# Design review: a minibinder for a Nocardia PE domain-containing protein

The target is a PE domain-containing protein from Nocardia, possibly a single domain of it.

Target sequence: MVDSPFPGYIEDAKSGALQVRMDPQGFVEMDKACQELISQLTGLRGDARELSEKAAWGLGEANPRLSSAVELVQLFREKAFGGPNNAYDTVNDYITVAEDIRSMFQAMCETYARTDADFAAKLRELRV

Starting binder: MSKKMEKILKKIEFYAQNPDKKELAEKLKKFFEKLEAGEEIDLDELFPGFTLEDLLVFIDVARS

The predicted pose of the binder on its target:
């Protein structure tokens, strides 16, 4: 589990303890970037797991007497998922932090919209 | 300053040594310093035209 400071910042944004200034278009573009990245990372996370579950690697591992091939395939599976410092867990950490960053910006935006009617009106014009 | 913030600032300094990322690193430093201090943050000034590549650096810094 990644250890980040964002839960505290999210609460500060919701309470109004964080004071922000932003253009509504800037928020929309930033939120869209977060959404697109999370979507791509979610797909990549699934690809990493699928790779670890691949039945045959074509490295000679079907012959159990070729111990170096068997060991190499096991290493590759573990680097994709299940082993230390594997790809799946790394991508998952990126997703977790990206979701926290998005939540922080959303909280900032919602708080600003609550206190600035012109901002709220412009934000509504930009959302479809 | 927390140990998490120390790690974040150290990672930002690493990116500051890369000429292609120096400007973004300086902006991220200001962002986190203002968050920690509770100061007002002007997001239009810090992150005009924020890209997916910029976001990846932001995430890498924050997950330290």
């Amino acid at each position: 589990m990644v250890d980040s400071p964002f839960p505290g910042y999210i609460e500060d944004a919701k309470s109004g303890a964080l004071q922000v200034r932003m253009d509504p278009q800037g928020f929309v573009e930033m939120d869209k970037a977060c959404q697109e990245l999370i979507s791509q990372l979610t797909g990549l996370r699934g690809d990493a797991r699928e790779l670890s579950e691949k039945a045959a690697w074509g490295l000679g591992e079907a012959n159990p007497r070729l111990s170096s091939a068997v060991e190499l395939v096991q290493l590759f599976r573990e680097k994709a998922f299940g082993g230390p410092n594997n790809a799946y867990d790394t991508v998952n950490d990126y997703i977790t932090v990206a979701e926290d960053i998005r939540s922080m910006f959303q909280a900032m935006c919602e708080t600003y919209a609550r206190t600035d009617a012109d901002f709220a009106a412009k934000l509504r014009e930009l959302r479809v | 300053m927390s140990k998490k913030m120390e790690k974040i600032l150290k990672k930002i300094e690493f990116y500051a040594q890369n000429p292609d990322k120096k400007e973004l690193a300086e902006k991220l430093k200001k962002f986190f310093e203002k968050l920690e201090a509770g100061e007002e943050i002007d997001l239009d000034e810090l992150f005009p035209g924020f890209t997916l590549e910029d976001l990846l650096v932001f995430i890498d810094v924050a997950r330290s």

All structures and binding effects described here are computed predictions rather than measurements.

1. I41E makes predicted affinity fall sharply. In the starting binder, loop residue Ile41 forms backbone hydrogen bonds with target Gln19 and Arg21, whereas this candidate cannot be placed reliably. Glutamate has the same backbone groups, so its charge or shape may be unsettling the loop.

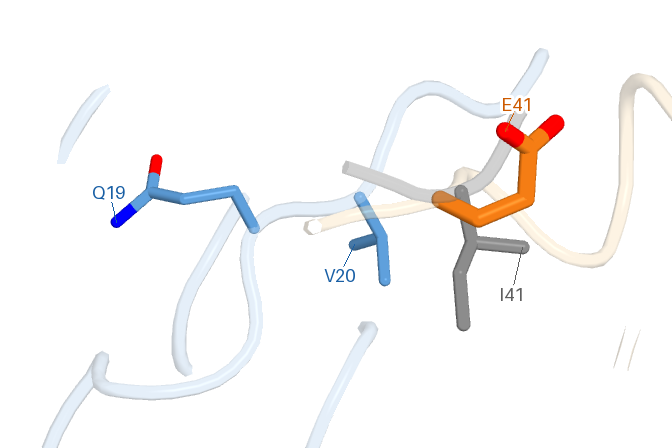
I41E is overlaid on the earlier pose, with the old side chain gray, the new one orange, and target Gln19 and Val20 blue. These views use one predicted model apiece and draw its polar contacts as dashes; the description keeps to bonds found in a majority of the models.

2. With L43V and D60F, predicted affinity falls. Binder Val43 keeps leucine's backbone bond to target Arg21 and its packing against Met22 and Phe105. In the binder's third helix, Phe60 only grazes target Tyr94, to which Asp60 hydrogen-bonds. Losing that bond is a plausible cost, though the smaller valine may contribute.

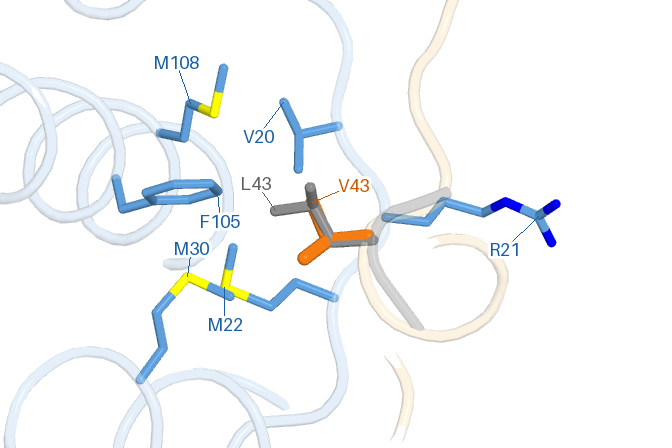
L43V is shown with target Val20, Arg21, Met22 and Phe105.

3. L52I raises predicted affinity, and this candidate becomes the incumbent. Both side chains rest against target Ala33 and Leu37 from the binder's third helix. Nearby, binder Leu55 shifts from target Ala33 to Ile101, while binder Ile59 and Arg63 lose some packing. Branching closer to the backbone may subtly reseat the helix.

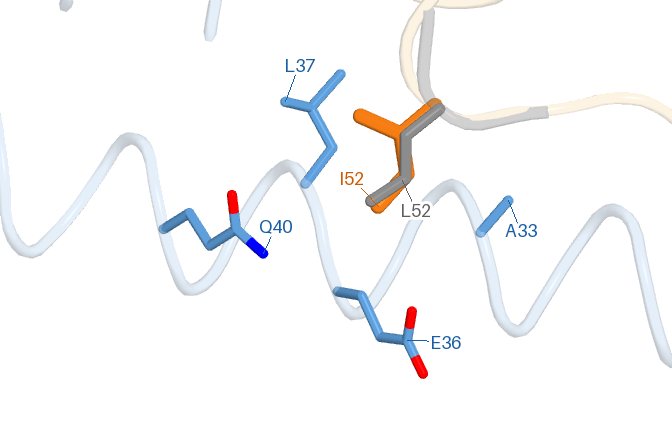
L52I is shown with target Ala33, Glu36, Leu37 and Gln40.

4. Pairing I41V with L56K brings a steep fall in predicted affinity, and no dependable complex emerges. Valine shortens the loop residue paired with target Gln19 and Arg21, while lysine puts a charge where binder Leu56 meets target Leu37 and Tyr94. That charge seems the harsher change, but neither swap is isolated.

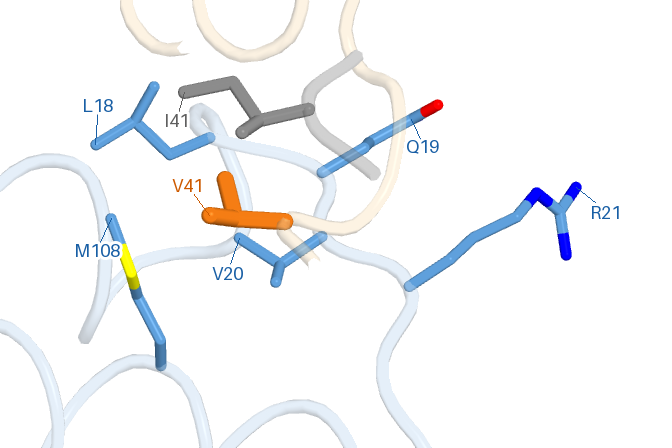
I41V is overlaid on the earlier pose near target Gln19, Val20 and Arg21.

5. For E39D, L43K and D60E, predicted affinity falls heavily and the binder's placement becomes uncertain. In the incumbent, Glu39 only brushes target Gln19, and Asp60 hydrogen-bonds to target Tyr94; both swaps there preserve charge. Binder Leu43 nestles among target Val20, Met22 and Phe105, so lysine in this hydrophobic setting is the likeliest culprit.

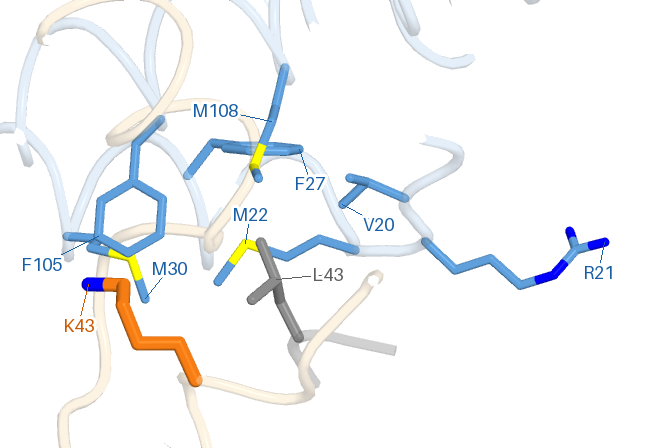
L43K is overlaid on the earlier pose among target Val20, Met22 and Phe105.

6. F31Y and L35I together lower predicted affinity greatly, leaving no credible bound arrangement. On the incumbent's second helix, Phe31 lies against target Met104 and Phe105, and Leu35 against target Tyr9 and Leu18. An added hydroxyl or altered branching could each disturb this packing.

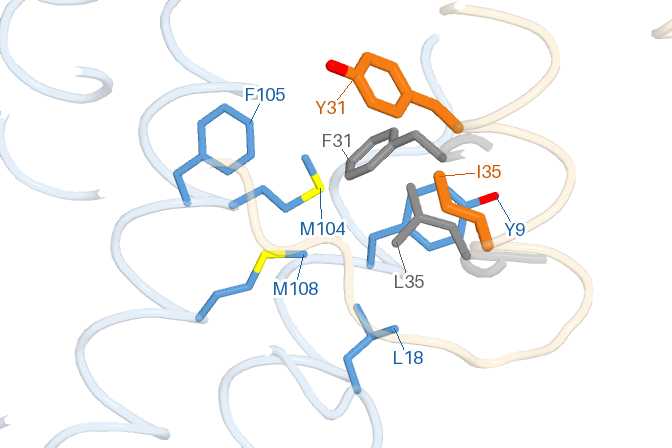
F31Y and L35I are overlaid on the earlier pose beside target Tyr9, Leu18, Met104 and Phe105.

7. Under L56K, F58L and D60E, predicted affinity again falls steeply, without a reliable complex. These third-helix positions normally meet target Leu37 and Tyr94, Ile101 and Phe105, and Tyr94, respectively. Both L56K and D60E recur from earlier losing candidates, so the cause remains unresolved.

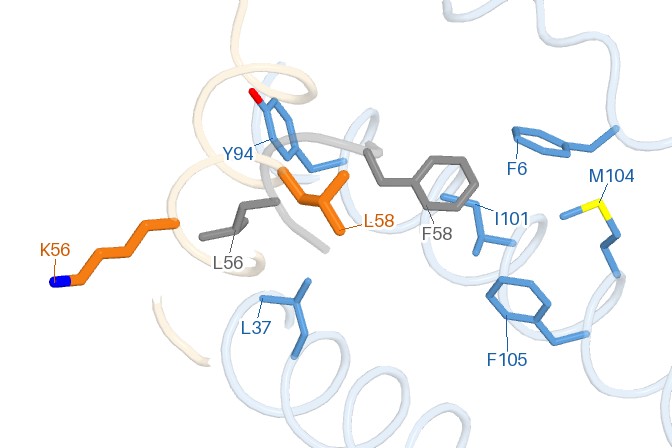
F58L and L56K are overlaid on the earlier pose near target Leu37, Tyr94, Ile101 and Phe105.

8. V61I alone produces a large fall in predicted affinity, and the docking becomes unclear. Binder Val61, in the third helix, has no consistent target contact, so the interface offers no explanation. The extra bulk might disturb the binder's own fold.

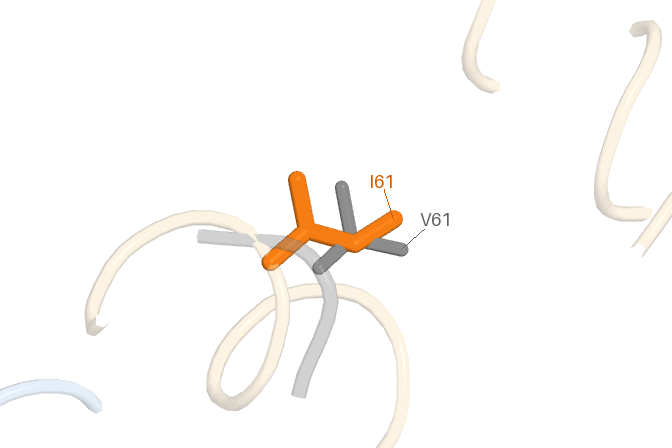
V61I is overlaid on the earlier pose, with no target residue close enough to draw.

9. F31W sends predicted affinity far down. Binder Phe31 sits against target Met104 and Phe105, but the tryptophan candidate finds no convincing placement. The site probably has little room for a larger ring, a reading also compatible with the tyrosine in candidate 6.

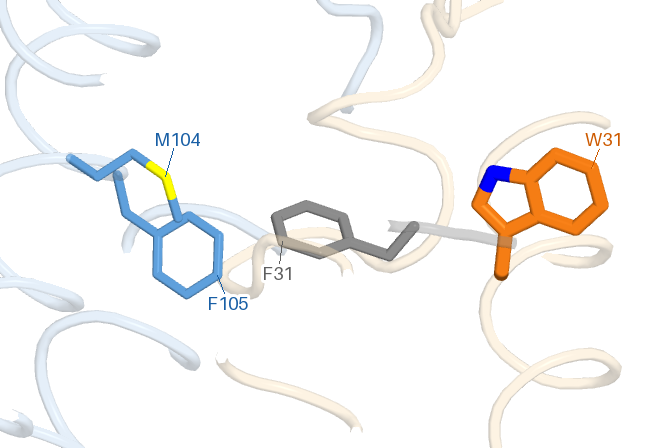
F31W is overlaid on the earlier pose beside target Met104 and Phe105.

10. Q17D, I52A and F58L leave predicted affinity about level, and the incumbent stays. Binder position 17, in the first helix, has no lasting target contact. Binder Ala52 loses target Ala33 and scarcely reaches Leu37, while binder Leu58 keeps target Ile101 and trades Phe105 for Phe6. New contacts, including a salt bridge from binder Lys4 to target Asp3, may offset the lost packing.

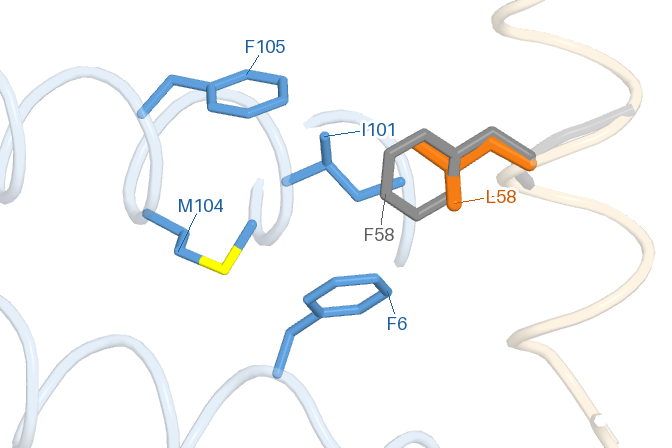
F58L is shown with target Phe6, Ile101, Met104 and Phe105.

11. With K4A, predicted affinity falls sharply. Lys4, in the binder's first helix, hydrogen-bonds to the backbone of target Asp3 and leans on Pro5; alanine hardly reaches Asp3. The lost contacts may matter in this design, though one substitution cannot establish that lysine itself is required.

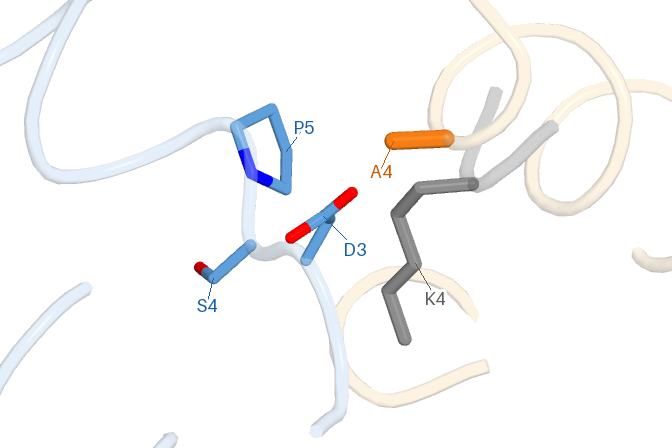
K4A is shown with target Asp3, Ser4 and Pro5.

12. G49N, I59V and A62S bring a rise in predicted affinity, and all three carry forward. Binder loop position 49 stays off the interface. In the third helix, Val59 retains isoleucine's contacts with target Tyr94, Val97 and Ala98, and binder Ser62 retains alanine's contact with target Phe6. Binder Leu55 returns to target Ala33, and binder Asp60 gains packing against target Tyr94. The helix may sit better, but no single swap can be credited.

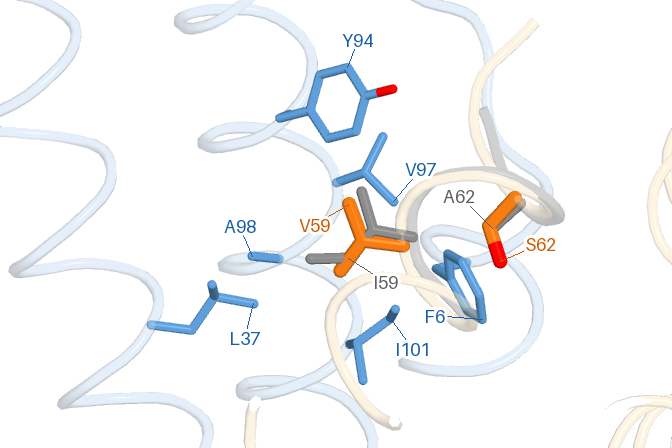
I59V and A62S are shown with target Phe6, Tyr94, Val97 and Ala98.

13. After D44Y and L56V, predicted affinity is essentially unchanged, and neither is kept. Tyrosine at binder loop position 44 rests against target Asp23, removing a close pairing of negative charges but also a hydrogen bond to its backbone and contact with Met22. Binder position 56 switches from target Tyr94 to Leu37. Gains and losses may cancel.

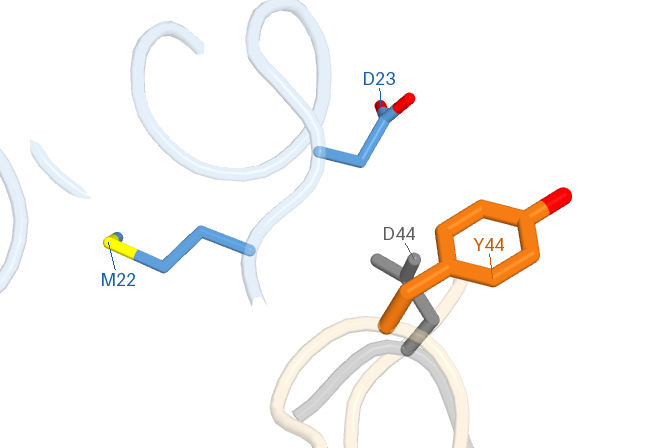
D44Y is shown with target Met22 and Asp23.

14. With L9F and K27R, predicted affinity rises, giving a new incumbent. These positions, in the binder's first and second helices, make no persistent target contact before or after, and binder Glu36 even loses its hydrogen bond to target Tyr9. The contacts do not explain the gain, which might come from within the binder's fold.

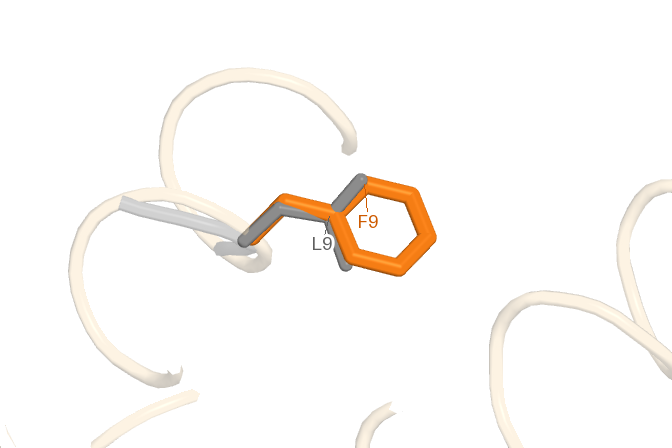
L9F is shown, with no target residue close enough to draw.

15. Combining I41D, D44S and I52K causes a steep fall in predicted affinity. The binder adopts a different pose, and these positions lose their respective holds on target Gln19 and Arg21, Met22 and Asp23, and Ala33, Glu36 and Leu37. An acid at binder position 41 echoes candidate 1, although lysine facing a largely hydrophobic patch could also contribute.

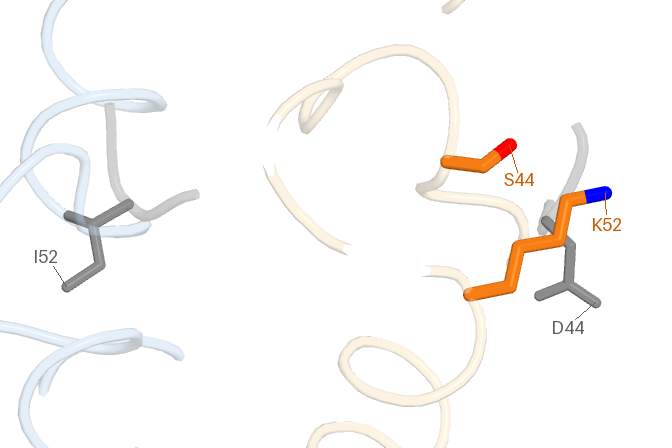
D44S and I52K are shown with the old binder overlaid on the new pose and no target residue close enough to draw.

16. S62I lowers predicted affinity. Binder Ser62 touches target Phe6, and isoleucine reaches Val97 and Ile101 as well. However, binder Phe32 and Phe58 both lose target Phe6, and binder Lys4 loses its salt bridge to target Asp3. Added bulk appears to win local contacts at the expense of others.

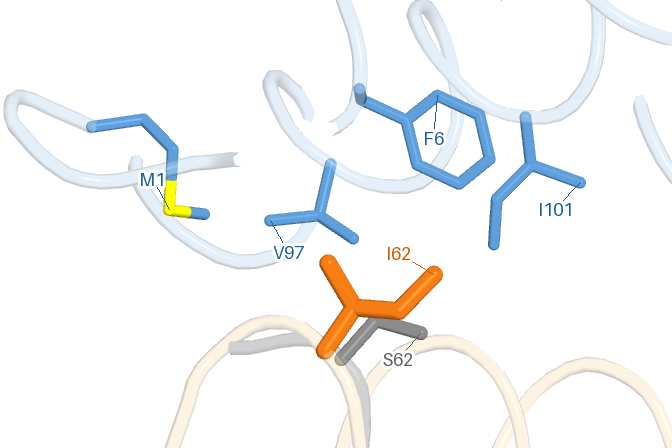
S62I is shown with target Met1, Phe6, Val97 and Ile101.

17. For F32I, the fall in predicted affinity is large, and no trustworthy pose remains. Phe32, in the binder's second helix, meets target Phe6. A shorter, branched side chain probably cannot reproduce this aromatic packing.

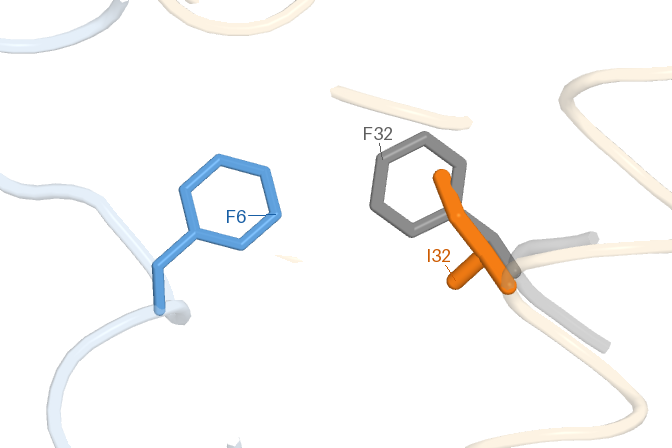
F32I is overlaid on the earlier pose beside target Phe6.

18. K4S and I52P hold predicted affinity roughly steady, so the incumbent remains. Binder Ser4 gives up lysine's bonds to target Asp3 and Ser4. Binder Pro52 keeps target Ala33 and Glu36 but loses Leu37, which binder Leu56 picks up. Given candidate 11, either lysine's contacts are dispensable here or other changes compensate.

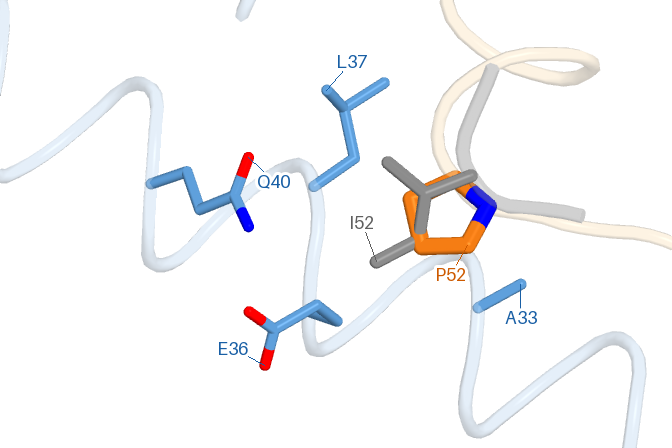
I52P is shown with target Ala33, Glu36, Leu37 and Gln40.

The best design is candidate 14, carrying L9F, K27R, G49N, L52I, I59V and A62S. Its predicted affinity is far above the starting binder's, and its interface is modelled with confidence.

Final binder: MSKKMEKIFKKIEFYAQNPDKKELAERLKKFFEKLEAGEEIDLDELFPNFTIEDLLVFVDVSRS

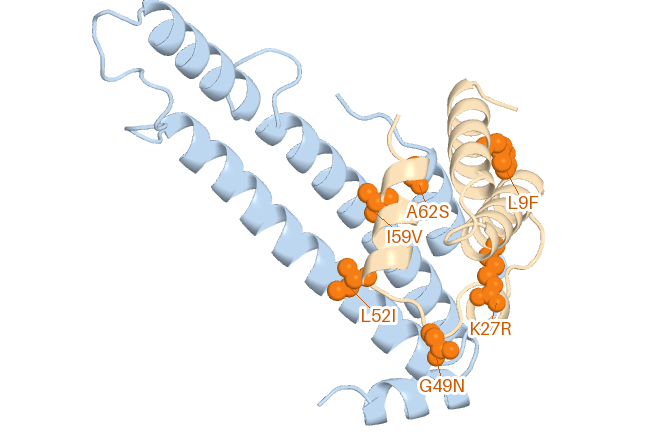
The final complex shows the target in pale blue and the binder in pale orange, with side chains changed from the start as orange spheres.

The predictions favor a binder whose loop pairs its backbone with target Gln19 and Arg21, using hydrophobic Ile41 and Leu43. They also favor phenylalanine at binder positions 31 and 32, against target Met104 and Phe6. Along the third helix, aliphatic side chains at 52, 55, 56 and 59 cover the target surface around Ala33, Leu37, Tyr94 and Val97, with binder Asp60 bonding to target Tyr94 and a small residue at 62. Binder positions 4, 52 and 58 tolerate some changes in combination, although Lys4 is the safer choice.

The predictions argue against acids at binder position 41, alanine at 4, isoleucine at 32 and extra bulk at 31, 61 or 62. Less certainly, because these swaps come only with others, they also disfavor lysine at 43, 52 or 56.